# Mutating an antibody against a DUF2492 family protein

The target was a DUF2492 family protein from Vibrionales.

Target sequence: MNDIHAHNLLHLLKEQPMDRAELLAHFGGDTRFHTCKLQGLDLDSLLSFLLEREKISEQQGKFCVNLARICNH

Starting antibody Fv, with heavy (H:) and light (L:) chains each numbered sequentially: VH: EVKLVESGGGLVKLGGSLKLSCAASGFTSDLLADSWVRQTPEKRLELVAAISQSGGSTYYPDTVKGLFTISRDNAKNTLYLQMSRLKSEDTALYYCTRRGVTVSGGGRKYYWGQGTSVTVSS VL: DIVLTQSTSSLSASLGDRVTITCRASQDVDRAISWYQQRPDGTVKLLIYYTNRLQSGVPSRFSGSGSGTDYSLTITNLEQEDIATYFCQQNMNPISYTFGGGTKLEIK

Predicted structure:
Amino acid sequence: MNDIHAHNLLHLLKEQPMDRAELLAHFGGDTRFHTCKLQGLDLDSLLSFLLEREKISEQQGKFCVNLARICNH
Amino acid sequence: EVKLVESGGGLVKLGGSLKLSCAASGFTSDLLADSWVRQTPEKRLELVAAISQSGGSTYYPDTVKGLFTISRDNAKNTLYLQMSRLKSEDTALYYCTRRGVTVSGGGRKYYWGQGTSVTVSS
Amino acid sequence: DIVLTQSTSSLSASLGDRVTITCRASQDVDRAISWYQQRPDGTVKLLIYYTNRLQSGVPSRFSGSGSGTDYSLTITNLEQEDIATYFCQQNMNPISYTFGGGTKLEIK
């Protein structure tokens, strides 16, 4: 099972906004993510986690990084 | 108009089975997860099953793990809860819930149905 | 599972009052606390998410605070429509959340 750091998603979104389908196609449905607090998140759970904390936002189906909310270590 | 409508509740004997349905309408592609939450006669709220939008992840608390199964038919926009070997502790009002993404200018999108009642009797 | 304790199960106050409802978590929940209002007719409404963020359409007399394991909901200038039961919810992991036992608010 692939388990990668959530920064991989954030880094990708810093390059360009993407919708859920594009993110799913990029990572695959069996990829899992971890943060410093949680492990084993699927894409939908990671999106929920990041939205709740306003680390990303959503505009017309495209997710964008909120740079003011990204913690540096 | 966004709606979640639960059905399939009723009276069932100890050890019996029941399948609940939740029909969703008025939703766009801004969904992340669905779940079933029950409210006991003592008015406590308890998550009993959750499933991600893709269906890749499920969650069950230990009290119902191996007994309840959540599933979703995306083509029919319908969420299900299959309940097996029902106990008196499973008597509750069962709500369907849905989590969406934040819309521009709005807060979080959390939706709840009105609930369907399940009574387990001896 | 993360257990949430609302130490006050029932509370009575007057119109115009300020009340505070508390919620204690069995472990650090990384500020991932939401507050829900359940009206007597059973309808459930999100009030506050991520500790202190006000849901759209909710009056500003509702506010939240806390960190670590200790959180609270404050309602100022109580109105008749505030008769309800209030639940805290932790959603640190978005797919595996739990609720507090509820605090019933009555206006005397």
């Amino acid at each position: 099972m692939n388990d990668i750091h959530a920064h991989n998603l954030l880094h990708l979104l810093k390059e360009q906004p993407m919708d859920r389908a594009e993110l799913l196609a990029h990572f695959g449905g069996d990829t899992r993510f971890h943060t410093c607090k949680l492990q084993g998140l699927d894409l939908d759970s990671l999106l929920s986690f990041l939205l709740e904390r306003e680390k990303i936002s959503e505009q017309q189906g495209k997710f964008c990084v909120n740079l003011a909310r990204i913690c540096n270590h | 108009e966004v709606k979640l409508v639960e059905s399939g509740g009723g009276l069932v004997k100890l050890g019996g089975s029941l399948k609940l349905s939740c029909a969703a309408s008025g939703f766009t592609s801004d969904l992340l997860a669905d779940s079933w939450v029950r409210q006991t006669p003592e008015k406590r709220l308890e998550l009993v099953a959750a499933i991600s939008q893709s269906g890749g992840s499920t969650y069950y608390p230990d009290t119902v793990k191996g007994l309840f199964t959540i599933s979703r038919d995306n083509a029919k926009n319908t969420l299900y809860l299959q309940m097996s070997r029902l106990k008196s502790e499973d008597t509750a009002l069962y709500y369907c819930t849905r989590r969406g993404v934040t819309v521009s200018g709005g807060g979080r999108k959390y939706y709840w149905g009105q609930g369907t009642s399940v009574t387990v009797s001896s | 599972d993360i257990v949430l304790t609302q130490s006050t199960s029932s509370l009575s106050a007057s119109l115009g009052d300020r009340v505070t409802i508390t919620c204690r978590a069995s472990q650090d929940v990384d500020r991932a606390i939401s507050w829900y209002q359940q009206r007597p007719d059973g309808t459930v409404k999100l009030l506050i998410y991520y500790t202190n963020r006000l849901q759209s359409g909710v009056p500003s007399r509702f506010s939240g605070s806390g960190s670590g394991t200790d959180y609270s909901l404050t309602i100022t200038n109580l109105e008749q429509e505030d008769i309800a039961t209030y639940f805290c919810q932790q959603n640190m992991n978005p797919i595996s959340y739990t609720f507090g036992g509820g605090t019933k608010l009555e206006i005397k």

Every structure and outcome here was a computed prediction, not a laboratory measurement.

## The light-chain framework and CDR-H1

The first trial put phenylalanine in place of the framework residue L:Tyr49, and predicted affinity did not change. Either ring only grazed the target's Glu52, so the hydroxyl seemed dispensable in this setting. A salt bridge from H:Arg99 to Glu52 also disappeared. The starting sequence remained the working design.

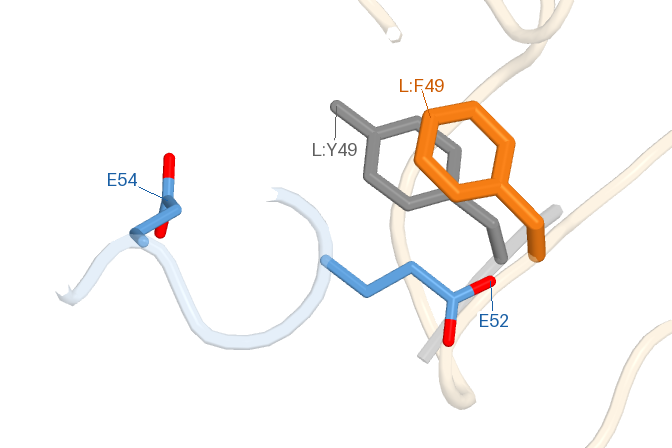
Phenylalanine in place of L:Tyr49 near the target's Glu52 and Glu54, with the old side chain gray, the new one orange and target residues blue. The close-ups each come from a single predicted structure, whose polar contacts are dashed; only those that persist from model to model count as bonds in the text.

With leucine in place of H:Ala33 in CDR-H1, modelled binding came out stronger. Alanine had made no consistent contact, whereas leucine brushed the target's Asp44, Ser45 and Ser48. Elsewhere, H:Arg108 settled against Leu51 and L:Tyr49 hydrogen-bonded to Glu54, although H:Arg99 lost its salt bridge. The longer side chain may have filled a gap and helped seat the other loops. This variant became the working design.

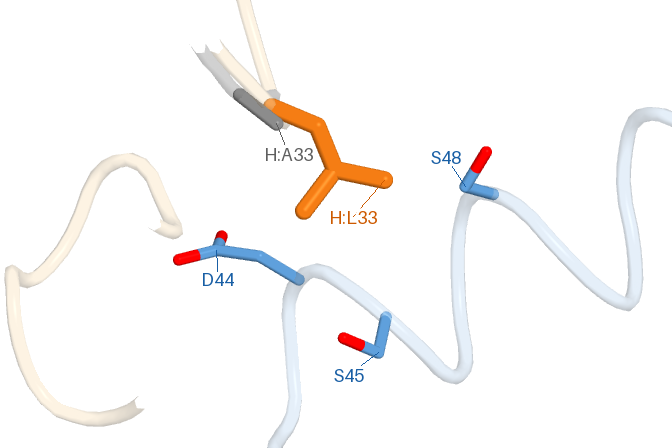
Leucine in place of H:Ala33, with the target's Asp44, Ser45 and Ser48.

## CDR-L2 and the target's Glu54

For lysine in place of L:Arg53, binding probably persisted unchanged. Arginine's hydrogen bonds to the backbone of the target's Glu52 and Arg53 were lost, but lysine preserved the packing and salt bridge with Glu54. A long, positive side chain appeared sufficient. The working design kept arginine.

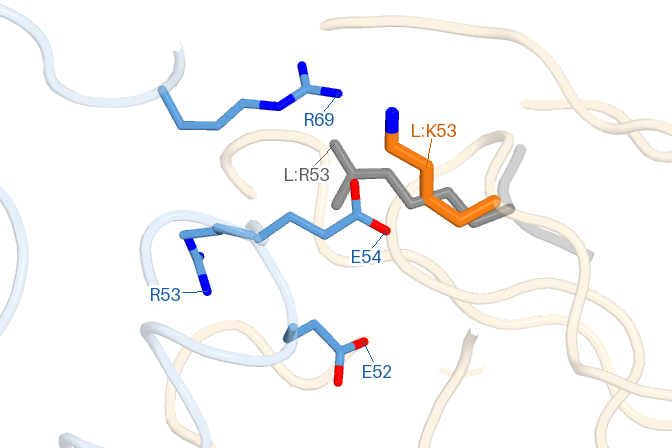
Lysine in place of L:Arg53, with the target's Glu52, Arg53, Glu54 and Arg69.

## The heavy chain around the target's Asp42 and Asp44

With threonine in place of H:Ser57 in CDR-H2, predicted affinity held steady. Threonine lost serine's packing against the target's Asp42 but retained the hydrogen bond, suggesting that either hydroxyl could serve this carboxylate. Serine stayed.

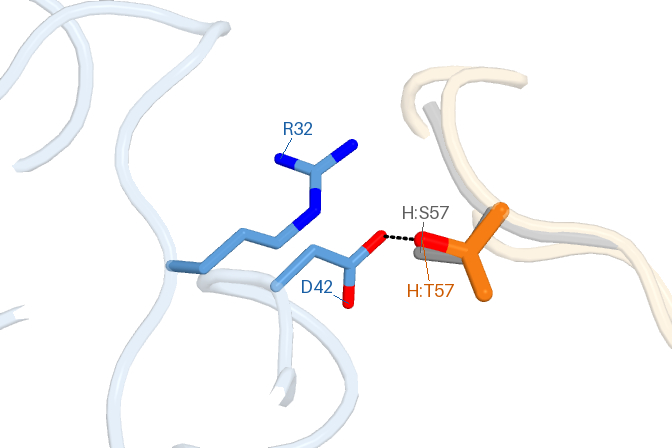
Threonine in place of H:Ser57, with the target's Arg32 and Asp42.

Aspartate in place of H:Ser52, in the same loop, brought a predicted loss in affinity. Serine had hydrogen-bonded to the target's Asp42 and rested against Asp44. Aspartate touched both, but replaced that bond with a negative charge beside two others, and H:Ser54 lost its backbone hydrogen bond to Asp44. Repulsion probably outweighed gains elsewhere, including a hydrogen bond from H:Gln53 to Arg20. The mutation was dropped.

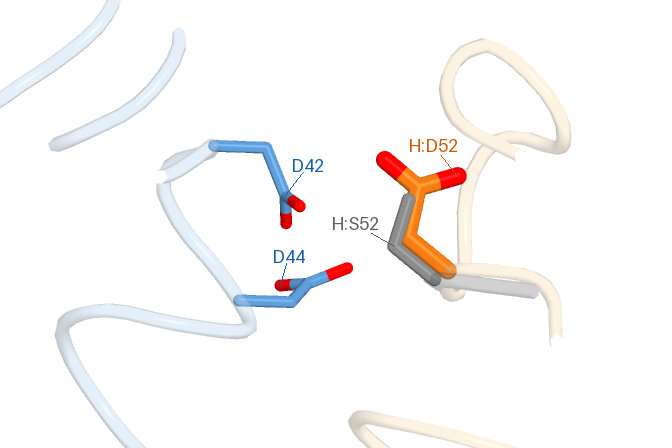
Aspartate in place of H:Ser52, with the target's Asp42 and Asp44.

With methionine in place of H:Gln53, computed binding was about equal to that of the working design. Both residues lay against the target's Arg20 and made a backbone hydrogen bond to Asp44, so neither contact seemed to need glutamine's amide. Glutamine was retained.

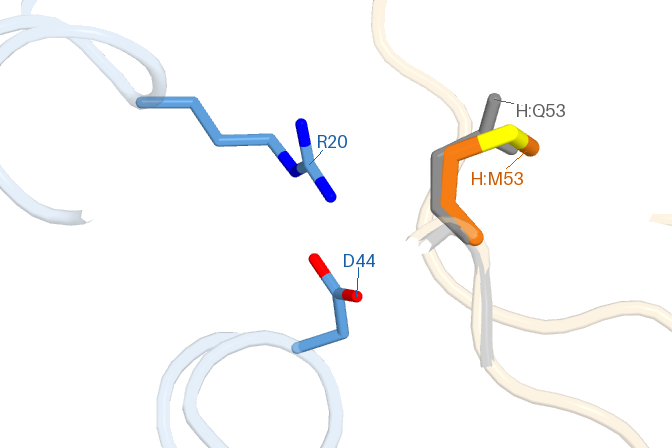
Methionine in place of H:Gln53, with the target's Arg20 and Asp44.

For threonine in place of H:Leu33, binding was expected to deteriorate. Like the original alanine, threonine had no stable contact with the target. The H:Arg108 and L:Tyr49 contacts that had arrived with leucine vanished, as did the packing of H:Leu32 against the target's Leu47. Together, the three residues tried here suggested that reach mattered, so leucine stayed.

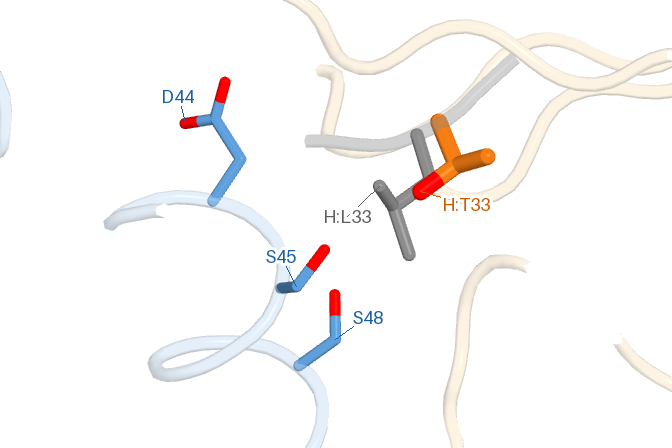
Threonine in place of H:Leu33, with the target's Asp44, Ser45 and Ser48.

## CDR-L2 and CDR-L3

With tryptophan in place of L:Tyr50 in CDR-L2, predicted affinity declined. Tyrosine had lain against the target's Glu52 and Arg53, but tryptophan kept only Arg53. The salt bridge from L:Asp30 to that arginine and the contact of L:Asn93 with Leu38 also disappeared. The larger ring may have fitted poorly and shifted nearby loops, and it was not kept.

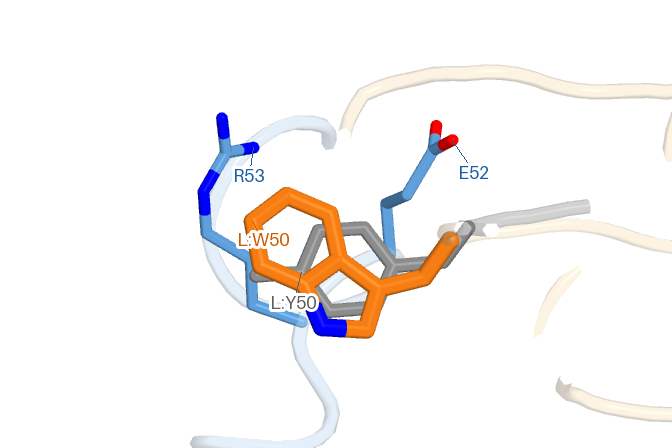
Tryptophan in place of L:Tyr50, with the target's Glu52 and Arg53.

Phenylalanine in place of L:Met92 in CDR-L3 gave no change in modelled affinity. The ring kept methionine's contact with the target's Lys37 and added Leu38, while L:Tyr49 lost its hydrogen bond to Glu54. The position apparently tolerated either hydrophobic residue, and methionine remained.

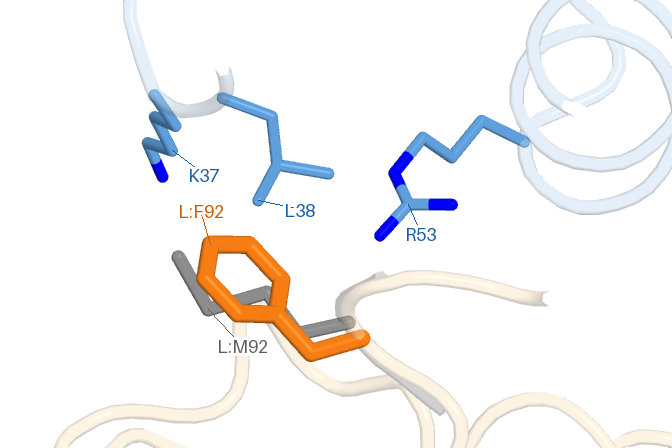
Phenylalanine in place of L:Met92, with the target's Lys37, Leu38 and Arg53.

With lysine in place of L:Tyr50, predicted binding came out far weaker. Lysine still touched the target's Arg53 and gained a salt bridge to Glu54, but it left Glu52 and brought positive charge near Arg69. L:Tyr49 and L:Asn91 lost hydrogen bonds to Glu54 and Glu52, respectively, and new bonds elsewhere did not compensate. Both replacements had given up the packing against Glu52, which suggested that tyrosine's fit mattered, with repulsion perhaps adding to lysine's cost. Tyrosine was retained.

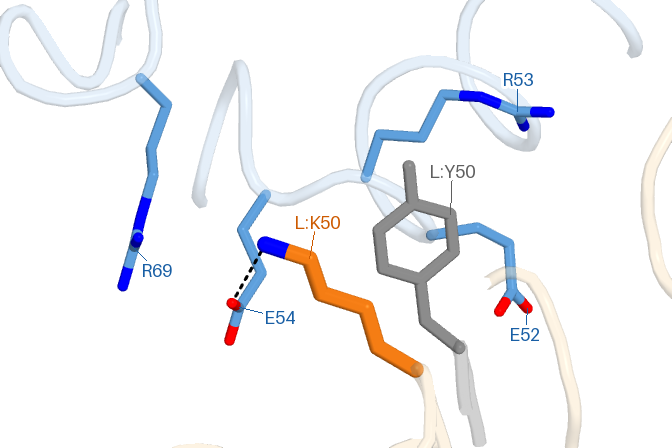
Lysine in place of L:Tyr50, with the target's Glu52, Arg53, Glu54 and Arg69.

## CDR-H2 and the target's Arg32

For serine in place of H:Gly56, binding probably improved. Serine preserved glycine's backbone hydrogen bond to the target's Arg32 and added a bond to Asp42. H:Ser57 also gained a hydrogen bond to Arg32, and H:Thr102 gained one to the backbone of Glu58. Another small, neutral donor plausibly suited this acidic patch. The mutation joined H:Leu33 in the working design.

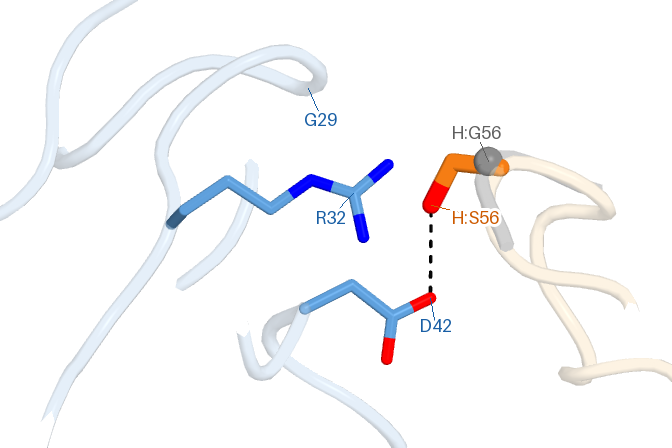
Serine in place of H:Gly56, with the target's Gly29, Arg32 and Asp42.

## CDR-H3

With arginine in place of H:Gly107, computed affinity declined. Neither residue made lasting contact with the target, so direct contacts did not explain the result. However, H:Thr102 lost its bond to the target's Glu58, and H:Arg108 lost its packing and backbone bond with Ser48. Glycine, which stayed, may have allowed a loop shape that positioned both residues.

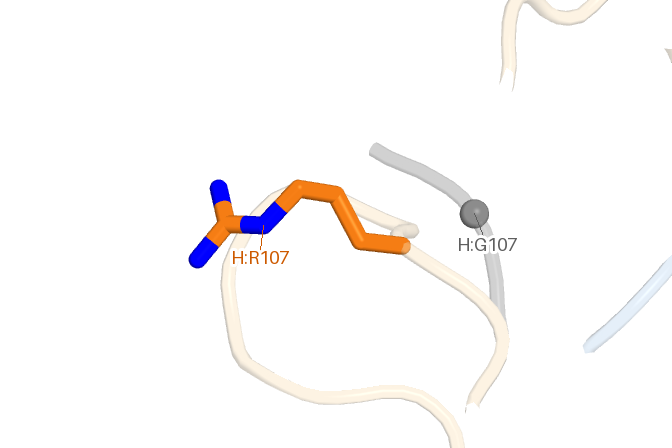
Arginine in place of H:Gly107, with no target residue close enough to be drawn.

Arginine in place of H:Val101 produced a predicted loss in affinity. Valine had nestled against the target's Leu51, Glu58 and Phe63. Arginine formed a salt bridge with Glu58 but gave up Leu51, and the same H:Thr102 and H:Arg108 contacts disappeared. A compact hydrophobic residue seemed better suited to this largely nonpolar patch, so valine remained.

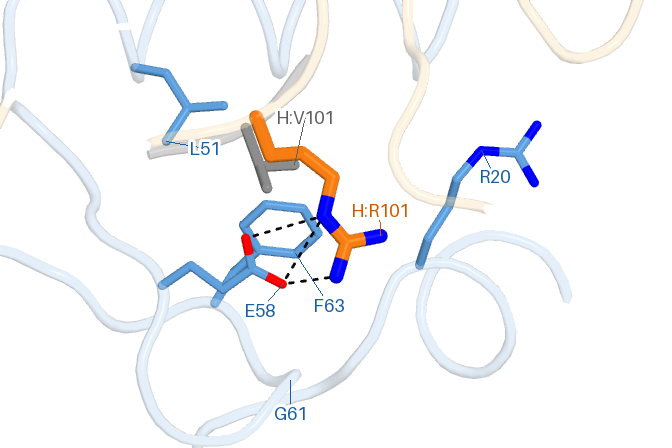
Arginine in place of H:Val101, with the target's Arg20, Leu51, Glu58, Gly61 and Phe63.

## CDR-L3 and CDR-H1

With leucine in place of L:Asn93, modelled binding was weaker than for the working design. Asparagine had packed against the target's Leu38, which leucine only skimmed despite being more hydrophobic. Neighboring L:Pro94 lost contact with Ser48, and heavy-chain contacts with Asp44 and Glu58 went too. Shape may have mattered more than hydrophobicity, and asparagine was kept.

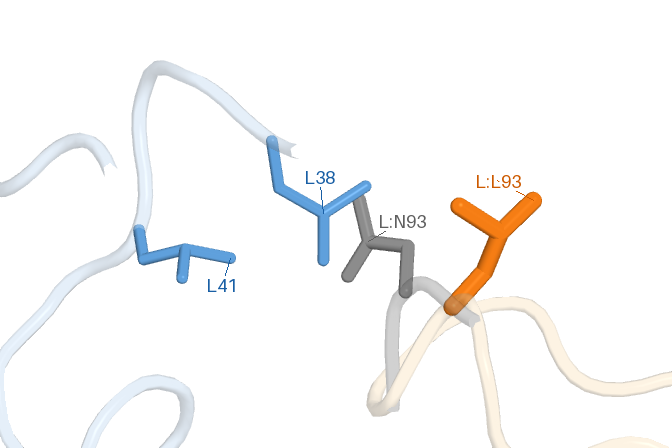
Leucine in place of L:Asn93, with the target's Leu38 and Leu41.

For arginine in place of H:Leu32, binding was predicted to deteriorate sharply. Leucine had sat against the target's Asp44, Leu47 and Ser48, whereas arginine found no stable partner. H:Leu31 took over the Asp44 and Leu47 contacts, but CDR-H3 lost interactions with Phe63, Glu58 and Ser48. H:Leu32 therefore looked like an anchor for the wider interface, and it stayed.

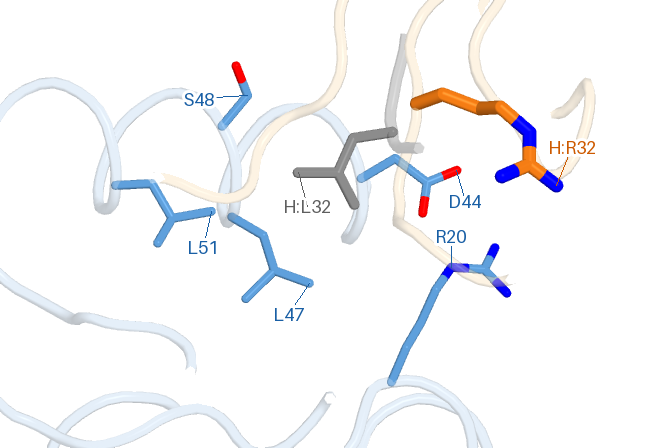
Arginine in place of H:Leu32, with the target's Arg20, Asp44, Leu47, Ser48 and Leu51.

## The whole interface

The best design carried leucine in place of H:Ala33 and serine in place of H:Gly56. It was predicted to bind more strongly than the start, with a confidently modelled interface.

Final sequence: VH: EVKLVESGGGLVKLGGSLKLSCAASGFTSDLLLDSWVRQTPEKRLELVAAISQSGSSTYYPDTVKGLFTISRDNAKNTLYLQMSRLKSEDTALYYCTRRGVTVSGGGRKYYWGQGTSVTVSS VL: DIVLTQSTSSLSASLGDRVTITCRASQDVDRAISWYQQRPDGTVKLLIYYTNRLQSGVPSRFSGSGSGTDYSLTITNLEQEDIATYFCQQNMNPISYTFGGGTKLEIK

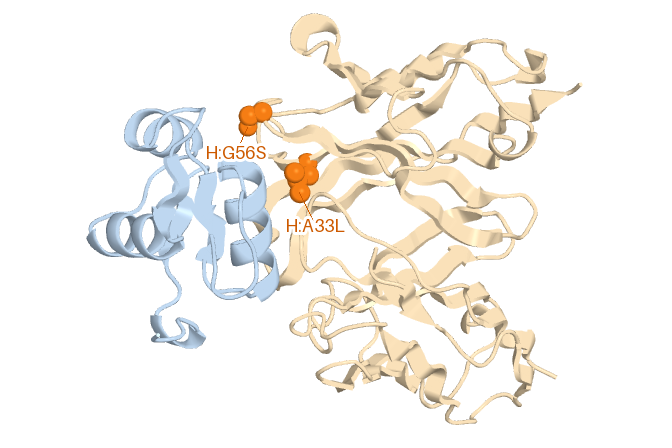
The final complex, with the target pale blue, the binder pale orange and the side chains that differ from the start as orange spheres.

The predictions favored nonpolar packing along the target's helix from Asp44 to Leu51, supplied by H:Leu32, H:Leu33 and H:Val101, the last also reaching Phe63. Around the target's Asp42, they favored small hydroxyl residues: H:Ser52, H:Ser56 and serine or threonine at H:57. Near the target's Glu52, Arg53 and Glu54, they favored L:Tyr50, with arginine or lysine at L:53. H:Arg108 and L:Asp30 supplied further salt bridges, though neither was mutated.

The predictions disfavored negative charge at H:52, a short side chain at H:33, arginine at H:32 or H:101, and the replacements tried for H:Gly107, L:Tyr50 and L:Asn93. In these models, a new salt bridge did not make up for disrupting well-fitted packing.